Minibinder mutations against a Bacillus GIY-YIG nuclease family protein

An arginine in a surface loop of the target sits between acidic side chains from both helices of the starting minibinder. It marks one end of a long site that runs across a hydrophobic patch to a mixed aromatic and polar surface. The target is a GIY-YIG nuclease family protein from Bacillus, possibly a single domain of it, and the binder has 64 residues. All structures and outcomes here come from computational prediction, and none has been tested experimentally.

Target sequence: MFKIDKKRVFTVKWNELEKSKNKLNKVNGLYFYHVNGKLMYVGKAVDLWSRFGHGYLKEDSKVHKNIGLMELIAARPNMVEVIFVPMDKADLKEQETLWIQEHIPLFNESENPRYKTLALQKVIARTVNESNRLWTFAEMREHIHAKYKTKLSYNQIDVALANKQKDLSRYCGTSQEKQLLVPKKKQRKQKE

Starting binder: MKTIYMTPDDAWRLENYIEKAEVVIELLESAYKDGASREEFTRLLGYLRRVISSMRDFIRKLEQ

Predicted complex (target, then binder):
């Protein structure tokens, strides 16, 4: 599921980012902001130098920036590192989503189970479909809570499983009566 | 008597404000150990005040 070429991964201190232009220019990739050793934000760019040299490093840039994250960086720039993961352009959106949903960073709002019930439902459905087995709501509830621990409450999980907007049913089979989650059936080739 | 009416999403949004404040406190501790400037402390304290203010405003919107 995750696509990482470990040979291409590199880390740059925030204060040294301008020195890394040659490594970032015209490179497709993900970037992982760490503050004080903790992952705070996952992003993607088709051109990492365009995102950083013309975006994050320019105070008056019109590139969208998380205000809270930028305030932390401005306050303690020597505590900030960015990990870069070059990868194919076609993989960027899916891989960004997978990393957000894996680590639930504090400053990512989109696709983040901390903020979005639908994002949590996508995690639940992906778990069901990839395992290719039936799950009870009780099993999934404990699995998700163990995955995210104190960062996601049982109540948030219960709301996602209640499926009141029927969004979860778009991604896997559900039975509210039996409290079961069912893998999405693969399309079968017609037998002759 | 004030009543706070919270959805599940409201509760975890409050927890996220708390986590942001905890991050800033950790940075204040690091700044103290590093001998950071008065300006650096002022920025961190300013951010902490804004997080707390946002949390208070969020709670007040939930009051009926």
């Amino acid at each position: 599921m995750f696509k990482i070429d470990k040979k291409r991964v590199f880390t740059v201190k925030w204060n040294e980012l301008e020195k890394s232009k040659n490594k970032l220019n015209k490179v497709n990739g993900l970037y992982f902001y760490h503050v004080n050793g903790k992952l705070m934000y996952v992003g993607k760019a088709v051109d990492l130098w365009s995102r950083f040299g013309h975006g994050y490093l320019k105070e008056d840039s019109k590139v969208h920036k998380n205000i809270g994250l930028m305030e932390l960086i401005a306050a303690r720039p020597n505590m900030v590192e960015v990990i870069f993961v070059p990868m194919d352009k076609a993989d960027l959106k899916e891989q960004e989503t997978l990393w957000i949903q894996e680590h639930i960073p504090l400053f990512n709002e989109s696709e983040n189970p901390r903020y979005k019930t639908l994002a949590l439902q996508k995690v639940i459905a992906r778990t069901v479909n990839e395992s290719n087995r039936l799950w009870t709501f009780a099993e999934m509830r404990e699995h998700i809570h163990a995955k995210y621990k104190t960062k996601l409450s049982y109540n948030q999980i219960d709301v996602a499983l209640a499926n009141k907007q029927k969004d979860l049913s778009r991604y896997c089979g559900t039975s509210q009566e039996k409290q079961l989650l069912v893998p999405k059936k693969k399309q079968r080739k017609q037998k002759e | 008597m004030k009543t706070i009416y919270m959805t599940p999403d409201d509760a975890w949004r409050l927890e996220n404000y708390i986590e942001k404040a905890e991050v800033v406190i950790e940075l204040l501790e690091s700044a103290y150990k590093d001998g950071a400037s008065r300006e650096e402390f002022t920025r961190l304290l300013g951010y902490l005040r804004r997080v707390i203010s946002s949390m208070r405003d969020f709670i007040r919107k939930l009051e009926q």

Each trial makes one mutation in the baseline, the best design up to that point, and is compared with it.

The first trial grafts L27V onto the starting design, which loosens its predicted grip on the target. Leu27, in the binder's first helix, rests against the target's Val35, Asn36, Arg76 and Met79. Valine keeps Arg76 and Met79 but no longer reaches Val35 or Asn36. The shorter side chain probably underfills this patch, even though binder Ser30 now touches Met79. Leucine stays.

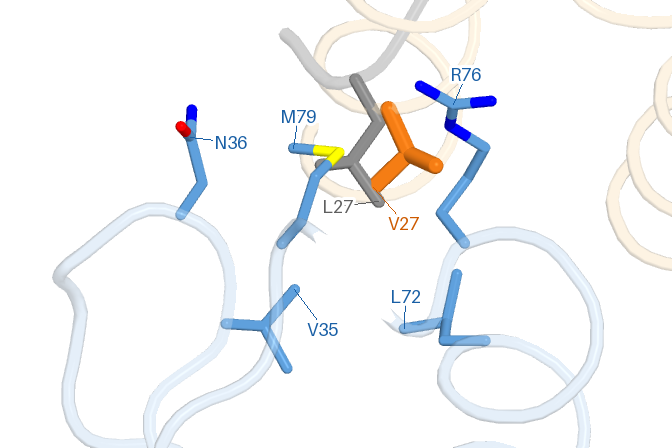
L27V beside target Val35, Asn36, Leu72, Arg76 and Met79, with the old side chain in gray, the new one in orange and target residues in blue. Dashes in these pictures mark polar contacts in a single prediction; the text follows the consensus of the predictions, so the two can differ.

The A31Q variant is predicted to bind worse than the baseline and is dropped. Ala31, a turn further along the same helix, only grazes the target's Arg76. With glutamine the prediction gives no reliable pose, so there are no new contacts from which to read a cause.

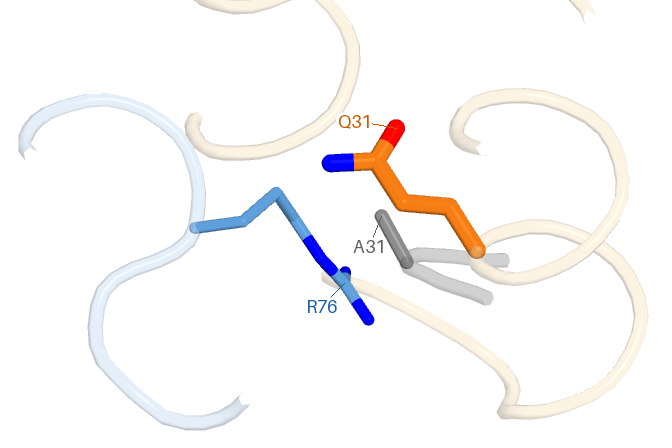
A31Q next to target Arg76.

The P8Q variant gains predicted affinity. Pro8, near the start of the first helix, lies against the target's Asn155 and Val159. Glutamine retains only Val159, and binder Leu27 loses touch with target Met79, so the contacts do not explain the gain. A flexible side chain that can hydrogen bond may suit this partly polar surface better than a rigid ring. P8Q joins the baseline.

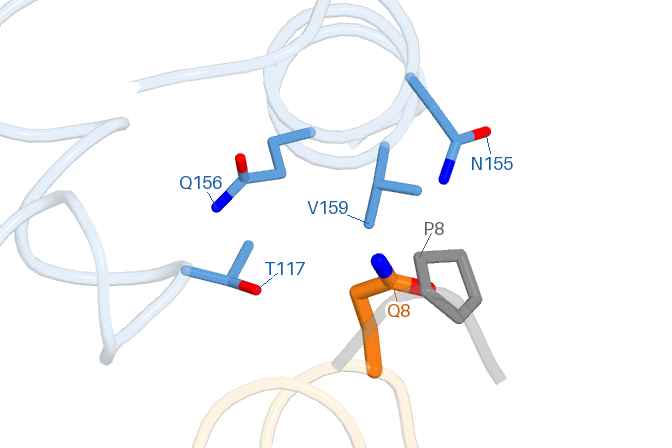
P8Q with target Thr117, Asn155, Gln156 and Val159.

R56E likely has no real effect on modelled binding. Position 56, in the binder's second helix, makes no lasting contact with the target as either arginine or glutamate, which would explain why a charge reversal is tolerated. Elsewhere, binder Gln8 touches target Asn155 and binder Glu19 pairs with target Lys151, without shifting the outcome. The baseline keeps Arg56.

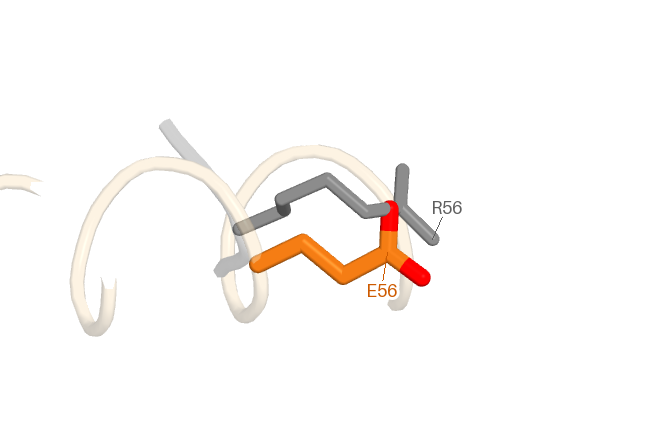
R56E, with no target residue near enough to be drawn.

With D9E, the binder is expected to bind about as strongly as before. Asp9, in the first helix, just brushes the target's Tyr115, Lys116 and Thr117, and glutamate does the same. The charge is preserved and the extra length finds no new partner. Asp9 is retained.

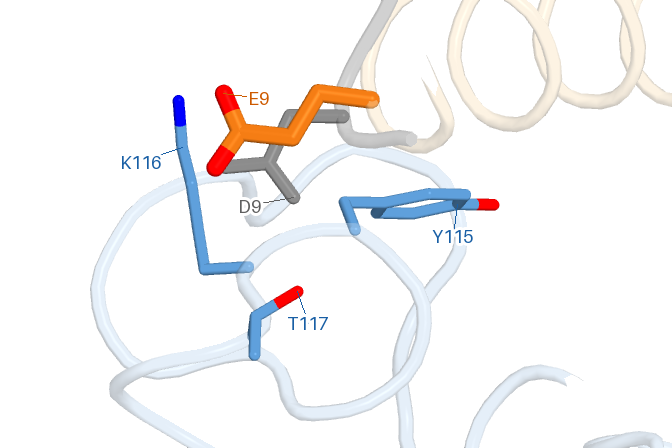
D9E beside target Tyr115, Lys116 and Thr117.

Putting W12L into the baseline weakens its predicted hold. Trp12, in the first helix, lies across the target's Arg114, Tyr115 and Gln156, while leucine reaches only Arg114 and Gln156. Nearby, binder Asn16 trades a hydrogen bond with the backbone of target Leu106 for one with Arg114. Leucine seems to give up the ring's broad contact while offering no polar group in return. It is not kept.

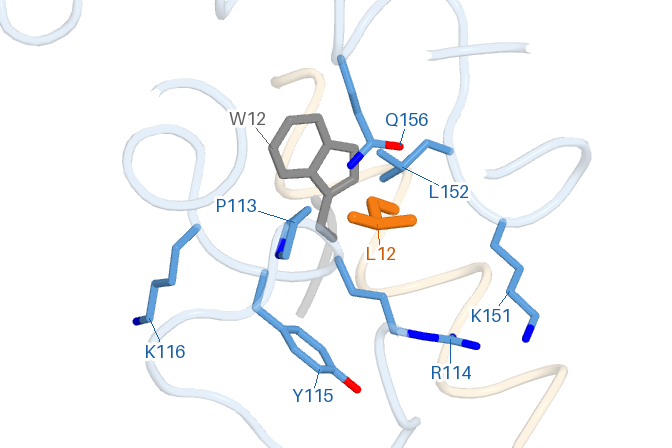
W12L among target residues including Arg114, Tyr115, Lys116 and Gln156.

For A31Y, computed binding comes out worse than the baseline's. Tyrosine makes no more than the glancing contact with target Arg76 that alanine does, and the salt bridge between binder Asp34 and Arg76 disappears. Both larger residues tried here fare worse, which suggests that bulk at position 31 disturbs the arrangement around the arginine. Alanine stays.

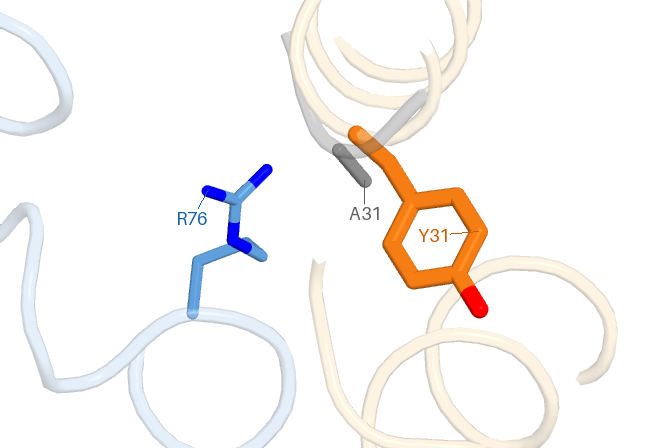
A31Y next to target Arg76.

The E19L variant loses predicted affinity. Glu19, midway along the first helix, leans on the target's Leu106, forms a salt bridge with Arg114 and hydrogen bonds to Tyr115. Leucine touches Leu106 and Arg114 but can make neither polar interaction, the probable cause of the loss. Binder Arg13 also ends up near the like-charged target Lys116. The mutation is discarded.

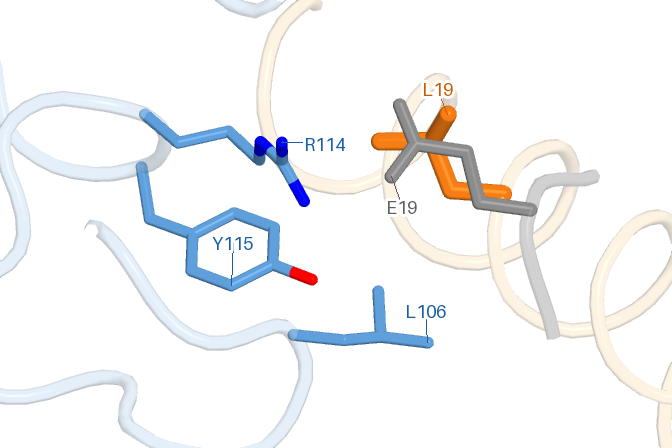
E19L with target Leu106, Arg114 and Tyr115.

According to the prediction, R13K likely enhances binding. Arg13, in the first helix, forms a salt bridge with the target's Glu109. Lysine preserves the bridge and also lies against that side chain. Binder Lys20 now pairs with Glu109 too, Trp12 reaches target Val159, and Glu19 shifts its packing from target Leu106 to Tyr115. The smaller charged group may let the helix settle more closely around Glu109. The baseline becomes P8Q+R13K.

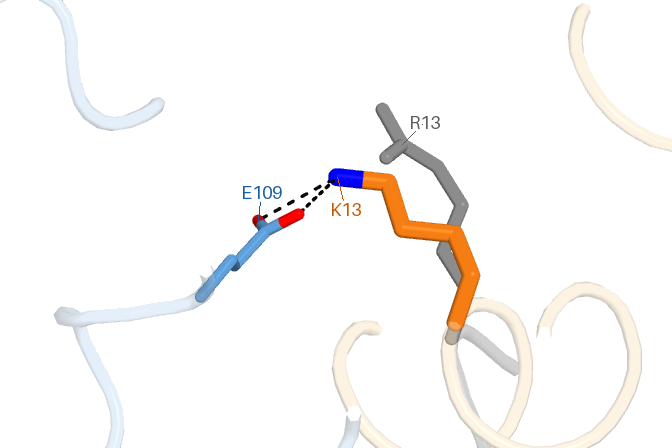
R13K facing target Glu109.

With W12I, the binder is expected to bind far less strongly. In this baseline Trp12 covers the target's Tyr115, Thr117, Gln156 and Val159, and isoleucine retains only Tyr115 and Gln156. Binder Asp9 loses its hydrogen bonds to Thr117, and Lys13 no longer rests on target Glu109. Like leucine, isoleucine offers neither a broad ring nor a polar group, and its branch close to the backbone may also unsettle this end of the helix. It is not carried forward.

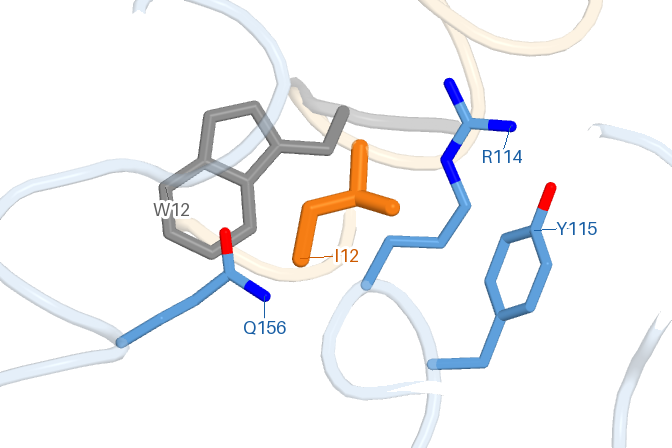
W12I with target Arg114, Tyr115 and Gln156, the old binder overlaid on the new pose.

Grafting W12S onto the baseline improves its predicted grip. Serine gives up the tryptophan's contacts with target Thr117 and Val159 but still touches Tyr115, and it hydrogen bonds to Gln156 and the backbone of Arg114. Binder Gln8 gains a hydrogen bond to target Asn155, while Glu15 loses a salt bridge with Arg114. Read alongside leucine and isoleucine, this suggests that a small hydroxyl satisfying the target's polar groups can more than replace the ring, whereas an aliphatic side chain cannot. W12S enters the baseline.

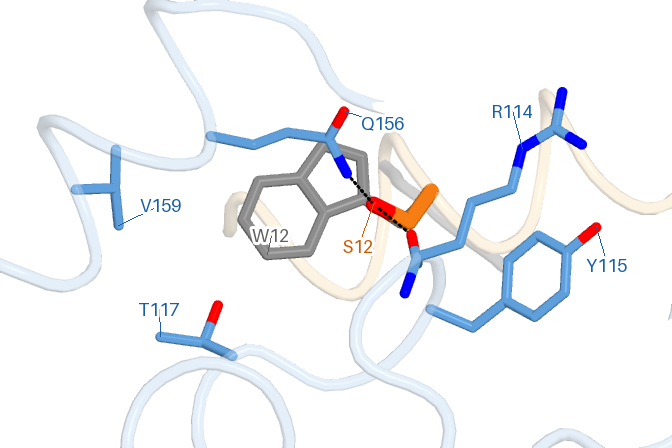
W12S with target Arg114, Tyr115, Thr117, Gln156 and Val159.

The E40S variant is predicted to bind better than the baseline. Glu40, in the second helix, forms a salt bridge with the target's Arg76, whereas serine hydrogen bonds to the backbone of Ala75. Binder Ala31 now rests on Arg76 and Arg43 on target Ala74, while Tyr47 and Val51 lose contact with target Ile67. A shorter side chain may let this end of the binder sit closer, with Asp34 still there to pair with Arg76. E40S is adopted.

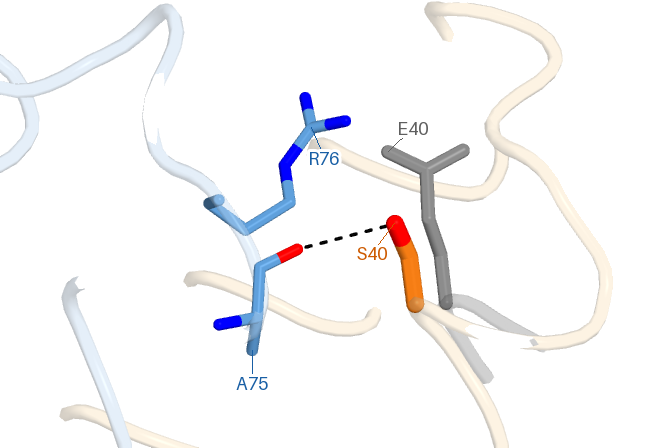
E40S beside target Ala75 and Arg76.

The S40A variant roughly keeps its predicted affinity. Alanine cannot make the serine's hydrogen bond to the backbone of target Ala75, and it only skims Ala75 and Arg76. Since this costs nothing evident, the advantage over glutamate probably comes more from small size than from that bond. Ser40 remains in the baseline.

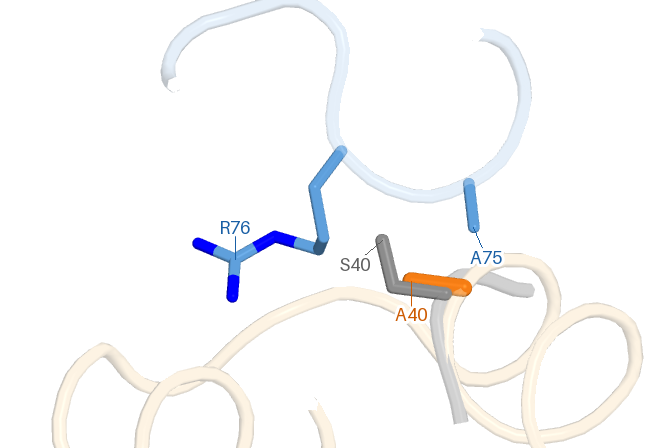
S40A beside target Ala75 and Arg76.

In the prediction, R50F likely leaves binding about the same. Arg50, in the second helix, forms a salt bridge with the target's Glu71, and phenylalanine finds no steady partner. Binder Arg43 takes over the pairing with Glu71, which may offset the loss. The baseline keeps Arg50.

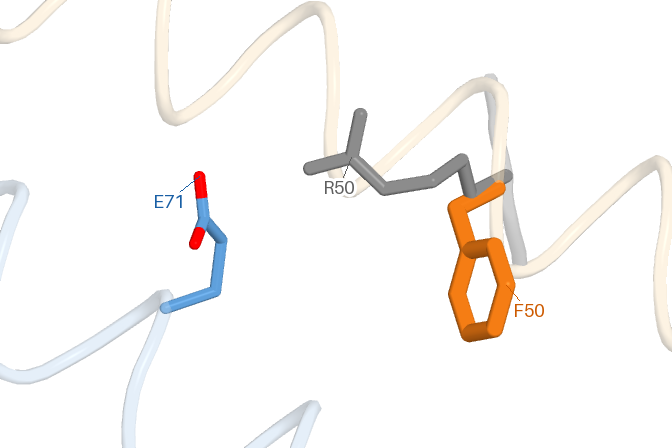
R50F near target Glu71.

With D9R, the binder is expected to bind less strongly. By this stage Asp9 rests against the target's Lys116 and hydrogen bonds to both the backbone and the side chain of Thr117. Arginine loses those bonds and brings a positive charge close to Lys116. Binder Glu19 also loses its hydrogen bond to target Tyr115, and Lys20 its salt bridge with Glu109. Given that glutamate was tolerated earlier, charge is a likelier cause than length. Asp9 stays.

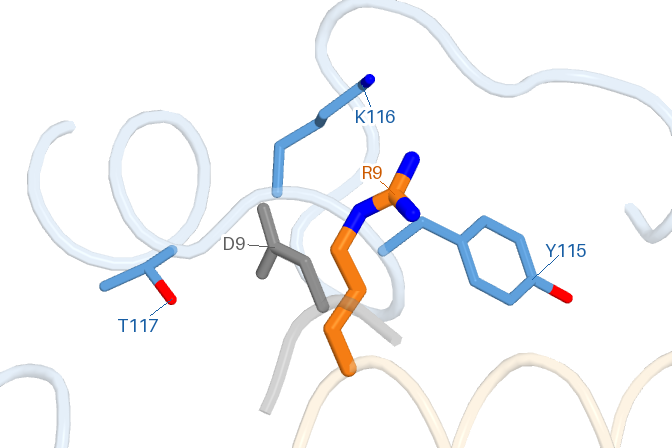
D9R beside target Tyr115, Lys116 and Thr117.

The best design overall is P8Q+W12S+R13K+E40S. Its predicted binding is far better than that of the starting design, and its interface is modelled with confidence.

Final binder: MKTIYMTQDDASKLENYIEKAEVVIELLESAYKDGASRESFTRLLGYLRRVISSMRDFIRKLEQ

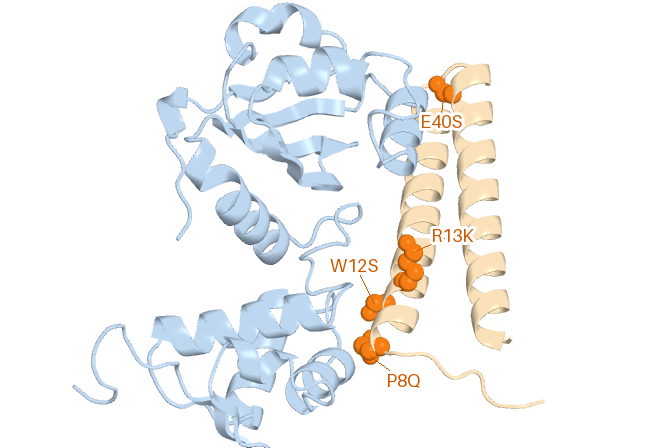
The whole final complex, with the target in pale blue, the binder in pale orange and the side chains that differ from the start as orange spheres.

The predictions favor a binder whose first helix carries most of the interface and begins with polar side chains: Gln8 toward the target's Asn155, an acid at position 9 beside Lys116 and Thr117, and Ser12 between Gln156 and the Arg114 backbone. Further along, they favor lysine at 13 for target Glu109, glutamate at 19 for Arg114 and Tyr115, and leucine at 27 for the hydrophobic patch around Val35. Binder Asn16, Lys20, Val23, Glu26, Leu44 and Tyr47 also line the modelled interface but were not varied.

Around target Arg76, the predictions favor small residues at binder positions 31 and 40, with Asp34 supplying the salt bridge. Positions 50 and 56 each tolerate the one substitution tried. The changes to avoid are a positive charge at 9, leucine or especially isoleucine at 12, a hydrophobic replacement for the acid at 19, a shorter side chain at 27 and bulk at 31.